Designing a minibinder against acyl carrier protein

The target is acyl carrier protein from Hanseniaspora.

Target sequence: MFRQIARLSTQQFRQPLTRLAYTPARFYATKQELVSDKLNDIVKTFVEEKGIKLPTALNDNMKLNEDLKLDSLDKVELIVAIEEEFELEINDEASDSFENLSQIKTFLNEKS

Starting binder sequence: SMMEAVMEKIRREVEDPDIFQIFLDAEKEFMKEMKKPNPVPEHVARPLLRMMRKDPAALDARRGLSEKQEKTFAEEPHEFLKVVMEEIRIKNQ

Folding the sequences together gives this model.
Amino acid sequence: MFRQIARLSTQQFRQPLTRLAYTPARFYATKQELVSDKLNDIVKTFVEEKGIKLPTALNDNMKLNEDLKLDSLDKVELIVAIEEEFELEINDEASDSFENLSQIKTFLNEKS
Amino acid sequence: SMMEAVMEKIRREVEDPDIFQIFLDAEKEFMKEMKKPNPVPEHVARPLLRMMRKDPAALDARRGLSEKQEKTFAEEPHEFLKVVMEEIRIKNQ
């Protein structure tokens, strides 16, 4: 029992149509995009609270020390904040391996 | 050391079993790292920070220690962790 073909913007006609075969999947947030957005928000808030001013918007290639200006204790604090928000534990080996945001995002996608 | 004194006091004073478990886990991680030949300061700091973020009373537990060195530590969790990490660096060979 499916509805007529709607002219795209008609809200009163909520019809499940097989046209989704022609819609690119990227119209919907993936798990990877949700993890990435959540991590970016954590890092942005963390850097702002530390008073660190970044020259550009966050990107995946930013290194924790050189680009985000985090010292070793700052990195520990960031890791604990991530653990709390994602409700997971990050062991010493993983924590030691993180040099940039991409590596953290990869780890989080594997664990969630 | 200062870390041993803090853990001893927490062991005596915390009655909530869920909070006490957080402290037990932190102590276990601390002791595991300190048994290594070359303990890494960051590996010690992380479990302590988890404890401190869960229960700020862990900071108050240090008020029973010497006042000469501890005013800075009691007021600033970041500074407390810096001192712990530096203490480990000094003890490493």

All structures and binding effects described here come from computation, and none has been measured.

Problem: Judge the binder's Lys82Ile variant: does predicted binding to the target drop?

Solution: Yes, it drops steeply, so the starting design remains the incumbent, the best design so far and the basis of the next trial. In binder helix 5, lysine and isoleucine both rest against the target's Leu73. The long, flexible lysine may fit better than a branched side chain, but the contacts do not explain the loss.

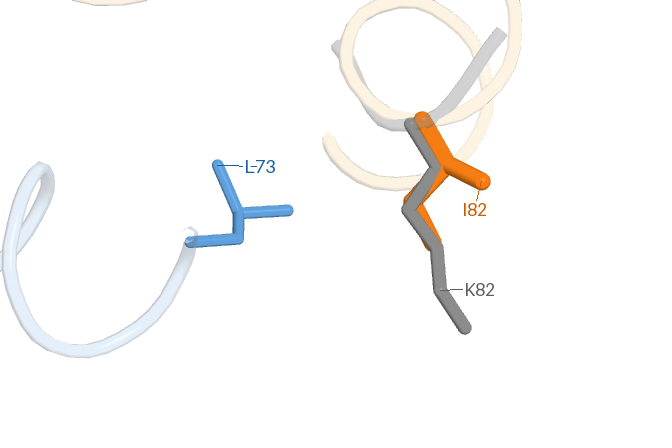
Lys82Ile beside the target's Leu73, with the old side chain gray, the new one orange and the target residue blue. Dashes in these pictures mark polar contacts in a single prediction; the description keeps to bonds found in a majority of the models.

Problem: Would the Ala45Leu variant be a stronger or a weaker candidate for binding the target?

Solution: Far weaker, by prediction. Ala45, in binder helix 3, only grazes the target's Val76, and with leucine no reliable bound arrangement emerges. There is probably little room here for a larger side chain.

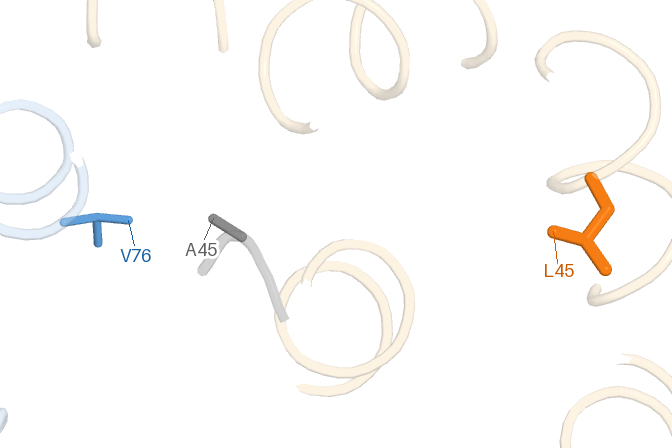
Ala45Leu laid onto the incumbent's pose, with the target's Val76.

Problem: Relative to the incumbent, is Glu42Asp predicted to make a tighter or a looser binder?

Solution: Much looser. Glu42, in binder helix 3, hydrogen-bonds to the target's Ser72 and lies against both that serine and Val76. The variant cannot be placed with confidence. Aspartate keeps the charge but is one carbon shorter, which suggests that reach matters.

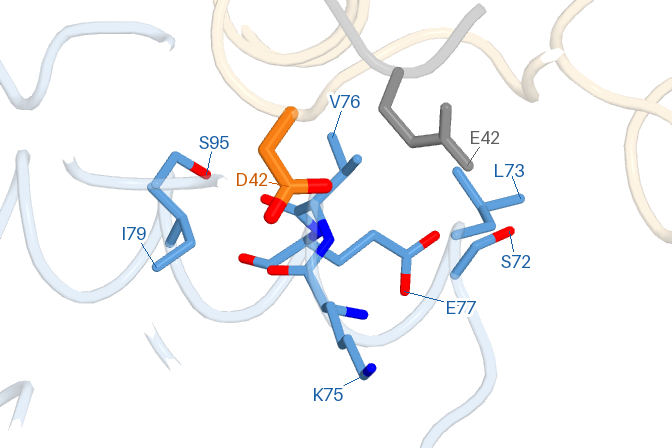
Glu42Asp laid onto the incumbent's pose, among target residues including Ser72, Leu73 and Val76.

Problem: Can you tell me whether Glu42His improves or worsens modelled binding?

Solution: It worsens it greatly, leaving no dependable pose. Histidine can form hydrogen bonds, but its ring may be unable to meet the target's Ser72 and Val76 as glutamate does. Both replacements at this position point to a need for glutamate's particular length and shape.

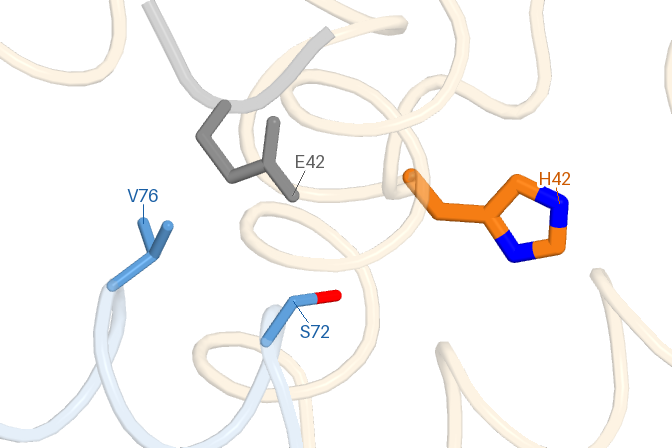
Glu42His laid onto the incumbent's pose, with the target's Ser72 and Val76.

Problem: After Glu29Lys, is the binder expected to bind more or less avidly?

Solution: Far less avidly. Glu29, in binder helix 2, sits near the target's Glu89, so reversing its charge could in principle turn repulsion into attraction. Yet the variant finds no convincing placement. The contacts offer no explanation, though the glutamate might matter within the binder itself.

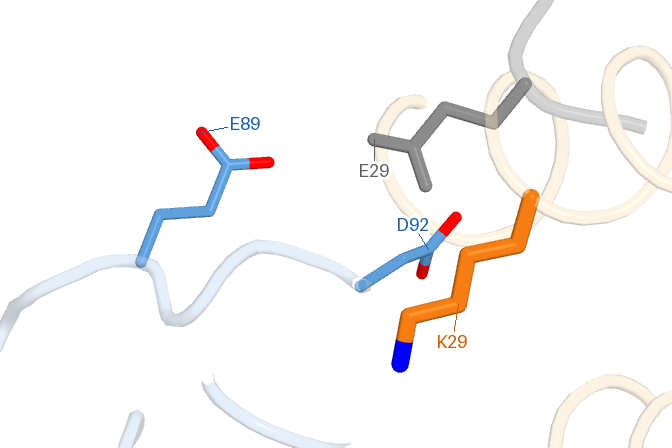
Glu29Lys laid onto the incumbent's pose, with the target's Glu89 and Asp92.

Problem: Judge the Ala45Ile variant: does computed binding drop?

Solution: Yes, sharply. Alanine's light touch on the target's Val76 gives way to an uncertain pose. Isoleucine, like leucine, adds hydrophobic bulk, and their shared result suggests that binder helix 3 needs a small residue here to approach the target closely.

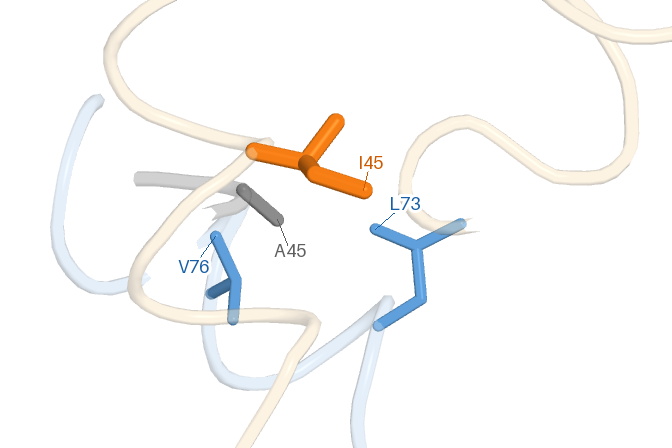
Ala45Ile laid onto the incumbent's pose, with the target's Leu73 and Val76.

Problem: Would Arg89Lys make a stronger or a weaker candidate?

Solution: Neither; it is predicted to be about equivalent, and the incumbent stays. Arg89, in binder helix 5, just brushes the target's Ser72, while lysine makes no lasting contact. Elsewhere, the binder's Arg46 gains a hydrogen bond to the target's Ser95. This marginal position seems to accept either positive side chain.

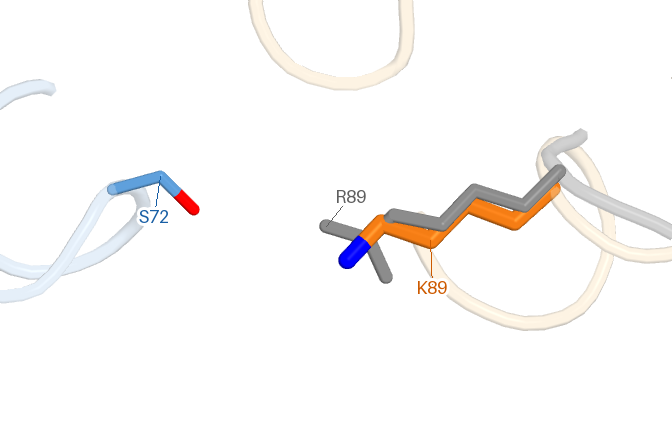
Arg89Lys with the target's Ser72.

Problem: Compared with the incumbent, is the Met85Ile variant a tighter or a looser binder?

Solution: Looser, by prediction. Both side chains reach from binder helix 5 to the target's Leu73, but the pose shifts. The binder's Ala45 settles against the target's Val76, and its Arg46 gains a salt bridge to the target's Asp96 while losing a hydrogen bond to the target backbone at Ile90. The binder's His43 no longer presses against the target's Asp96, and its Glu33 moves away from the target's Asp92. Flexible methionine may seat the interface better than branched isoleucine.

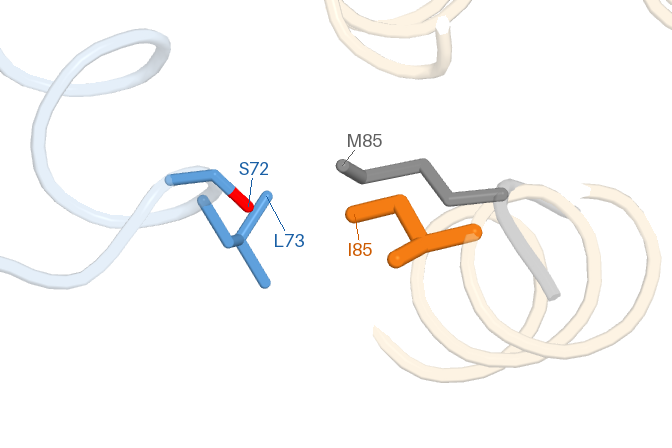
Met85Ile with the target's Ser72 and Leu73.

Problem: Can you tell me whether Glu13Gly improves or worsens predicted binding?

Solution: It worsens it severely. Glu13, in binder helix 1, has no stable contact with the target, yet the variant has no trustworthy pose. Glycine makes a backbone more flexible and tends to destabilize helices, so the damage may come through the binder's fold.

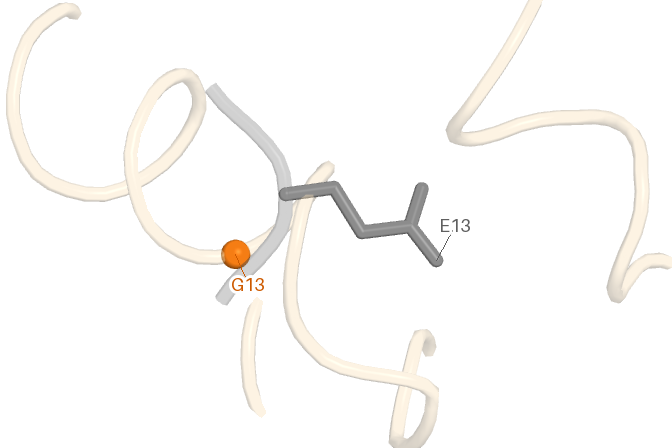
Glu13Gly laid onto the incumbent's pose, with no target residue near enough to draw.

Problem: After Arg53Pro, does the modelled binder hold the target more or less avidly?

Solution: Much less avidly. Arg53, in binder helix 3, lies against the target's Glu84 and forms a salt bridge with it. With proline, the docking becomes uncertain. Proline removes the charge and lacks the backbone hydrogen that a helix uses, so both effects could contribute.

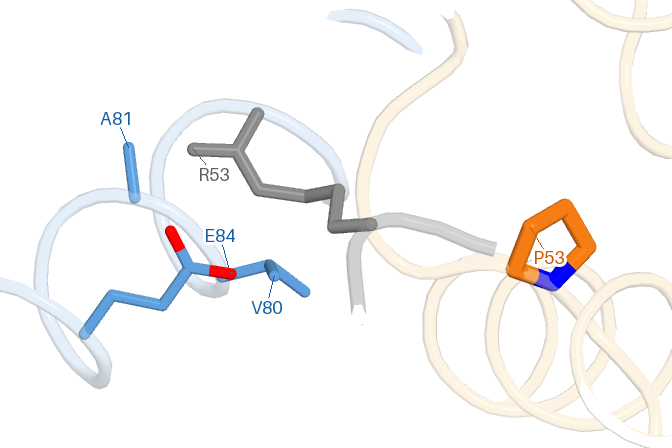
Arg53Pro laid onto the incumbent's pose, with the target's Val80, Ala81 and Glu84.

Problem: Judge the Ala5Lys variant: does expected binding drop?

Solution: No, it holds about steady, and the replacement is not kept. Neither residue at this site in binder helix 1 engages the target consistently. The pose shifts and the binder's Arg46 gains a salt bridge to the target's Glu83, which shows that a new contact need not mean a better design.

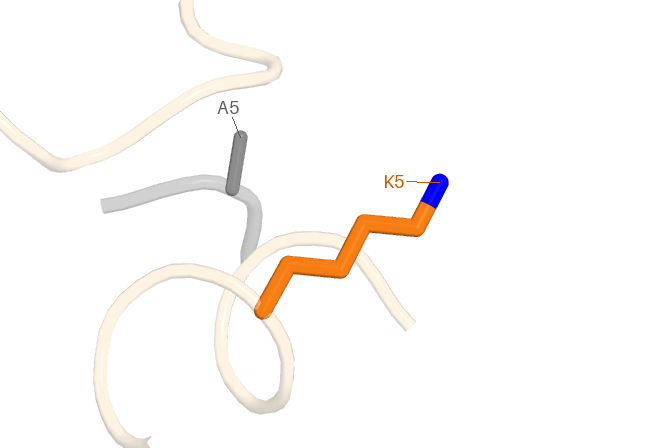
Ala5Lys with the old binder laid onto the new pose and no target residue near enough to draw.

Problem: Would Glu33Lys make a stronger or a weaker candidate?

Solution: Far weaker, according to the computation. Glu33, in binder helix 2, lies close to the target's similarly charged Asp92, but lysine leaves no well-defined complex. As at binder position 29, reversing an apparently unfavorable charge is costly, for reasons the contacts do not reveal.

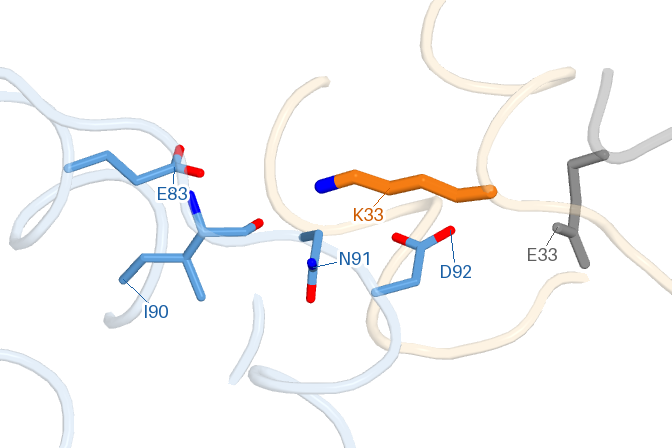
Glu33Lys laid onto the incumbent's pose, with the target's Glu83, Ile90, Asn91 and Asp92.

Problem: Relative to the incumbent, is the Arg53Gly variant modelled as tighter or looser?

Solution: Much looser, with no secure placement. Glycine has no side chain to pair with the target's Glu84. Like proline, it also suits helices poorly, so this trial cannot separate a lost salt bridge from a weakened helix.

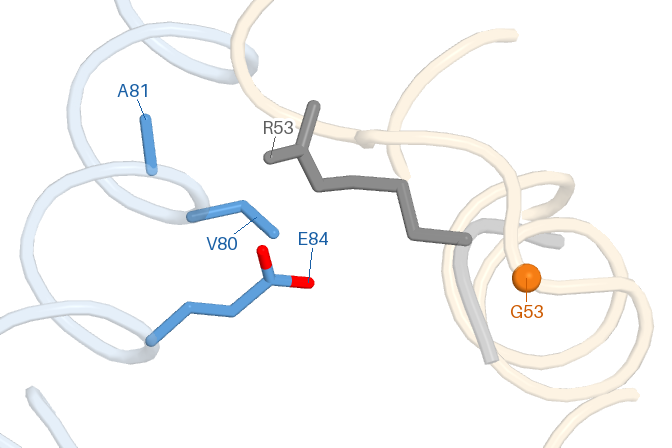
Arg53Gly laid onto the incumbent's pose, with the target's Val80, Ala81 and Glu84.

Problem: Does Arg53Asp improve or worsen predicted binding?

Solution: It worsens it greatly, and the pose is again unresolved. Aspartate would put a negative charge opposite the target's Glu84. All three replacements remove the long, positive side chain, a plausible common cause, although none favors a helix as arginine does.

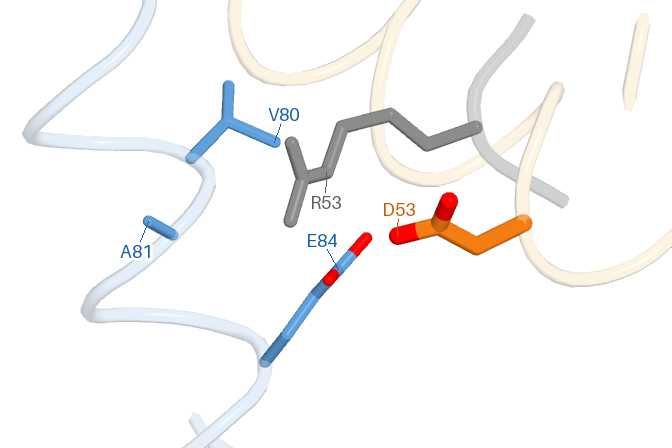
Arg53Asp laid onto the incumbent's pose, with the target's Val80, Ala81 and Glu84.

Problem: After Arg46Lys, is the binder expected to bind more or less avidly?

Solution: More avidly, and this variant becomes the incumbent. In binder helix 3, lysine preserves arginine's contact with the target's Val76, its hydrogen bond to the Ile90 backbone and its salt bridge with Asp92. It gives up packing against the target's Asn91 and adds a hydrogen bond to Ser95, while the binder's Arg53 now touches the target's Val80. The compact charged tip may fit this acidic, polar site better than arginine's broad one.

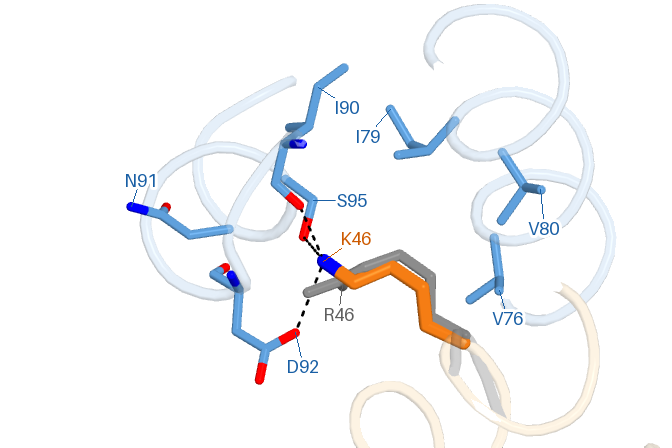
Arg46Lys among target residues including Val76, Ile90, Asn91, Asp92 and Ser95.

Problem: Judge Val40Thr, made on the new incumbent: does computed binding drop?

Solution: Yes, steeply. Neither residue in this binder loop keeps contact with the target. Elsewhere, the binder's Leu49 loses touch with the target's Val80, and its Glu29 moves away from the target's Glu89. Exchanging a methyl group for a hydroxyl may disturb the loop and the seating of the adjoining helix 3.

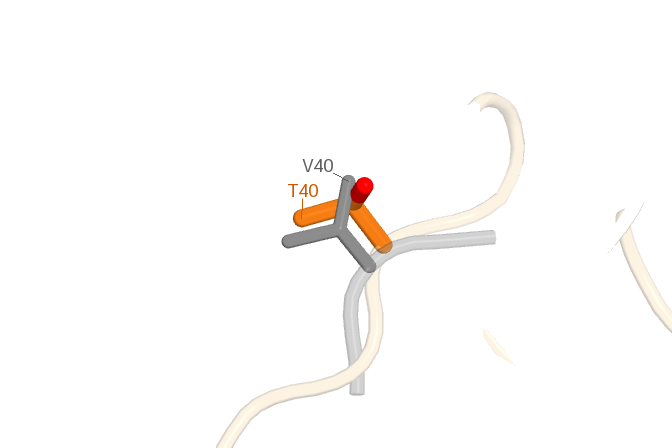
Val40Thr, with no target residue near enough to draw.

Problem: Would Leu81Asn make a stronger or a weaker candidate?

Solution: Weaker, by prediction. In binder helix 5, asparagine still meets the target's Leu73, as leucine does, but the pose shifts and the binder's Lys46 picks up contact with the target's Val80. A polar amide is probably a poorer partner for the target's hydrophobic leucine.

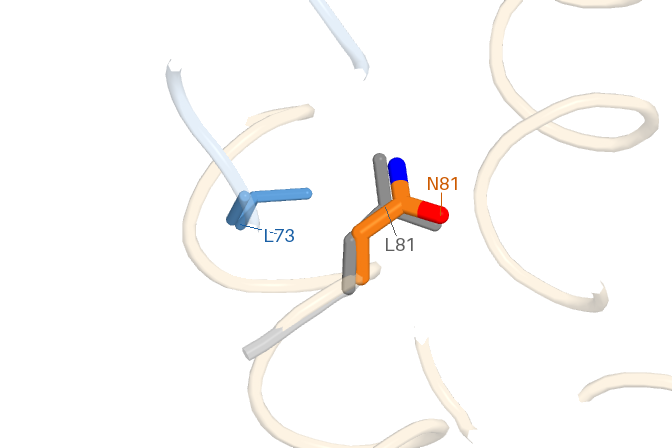
Leu81Asn with the target's Leu73.

Problem: Compared with the incumbent, is the Pro77Arg variant predicted to be tighter or looser?

Solution: Tighter, and the replacement joins Arg46Lys in the incumbent. Neither residue at this site in binder helix 5 holds a contact with the target, but Arg62, in binder helix 4, gains a salt bridge to the target's Glu84. The benefit seems indirect: removing proline may let the helices settle differently, or added positive charge may suit the acidic target surface.

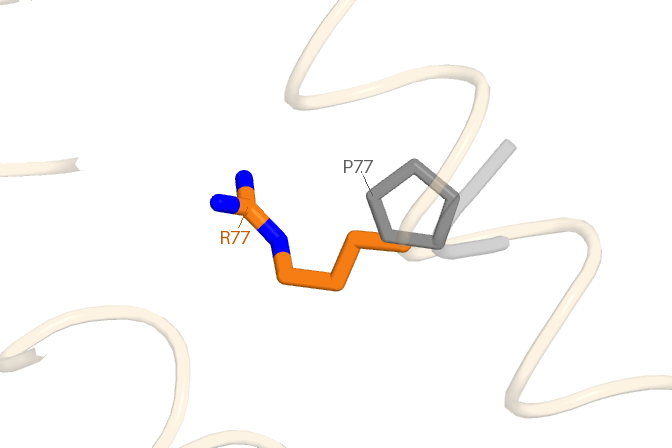
Pro77Arg, with no target residue near enough to draw.

Problem: Can you tell me whether Leu24Gln improves or worsens modelled binding?

Solution: Neither; it looks neutral, and the incumbent stays. Position 24, in binder helix 2, has no persistent target contact with either side chain. The salt bridge from the binder's Arg62 to the target's Glu84 disappears at no evident cost, which casts doubt on it as the source of the previous gain.

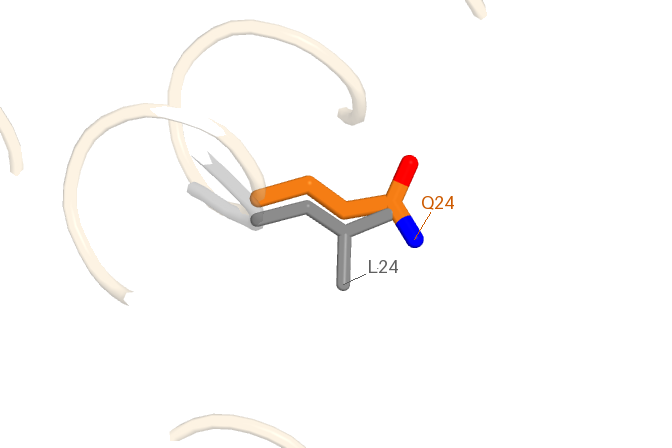
Leu24Gln, with no target residue near enough to draw.

The best design overall is Arg46Lys + Pro77Arg. It is predicted to bind far better than the starting design, and its interface is modelled with confidence.

Final binder sequence: SMMEAVMEKIRREVEDPDIFQIFLDAEKEFMKEMKKPNPVPEHVAKPLLRMMRKDPAALDARRGLSEKQEKTFAEERHEFLKVVMEEIRIKNQ

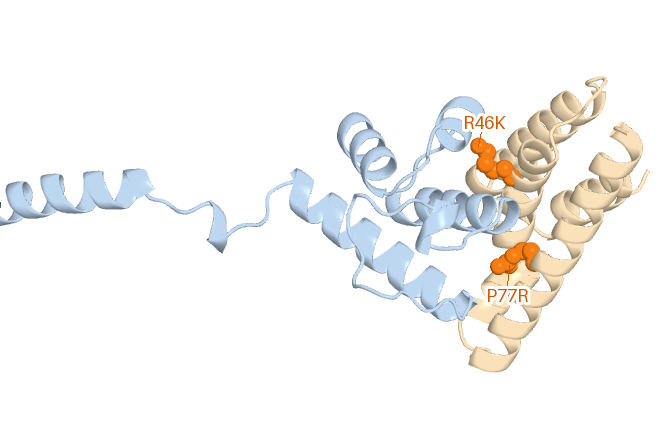
The whole final complex, with the target pale blue, the binder pale orange and the side chains of Arg46Lys + Pro77Arg as orange spheres.

What does this target want from a binder? The predictions favor nonpolar contact along its Leu73, Val76 and Val80, bordered by positive side chains facing its acidic residues. Binder helix 3 carries much of this. Lysine is preferred to arginine at position 46, where it reaches the target's Asp92, Ser95 and nearby backbone. The binder's Arg50 pairs with the target's Glu83 and Glu89, its Arg53 pairs with the target's Glu84, and its Leu49 covers both target valines. From helix 5, the binder's His78, Leu81, Lys82 and Met85 gather around the target's Leu73. Hydrogen bonds link the binder's Glu42, His43 and His78 to the target's Ser72, Asp96 and Glu77, respectively. The roles of binder positions 43, 49, 50 and 78 rest on the modelled structure alone, since no trial replaces them.

On the binder, the predictions also favor glutamate at 42, a small residue at 45, valine at 40 and arginine over proline at 77. They argue against isoleucine at 82 or 85, asparagine at 81, glycine at 13 and giving up arginine at 53. They also disfavor turning Glu29 or Glu33 into lysine, even though each faces an acidic target residue.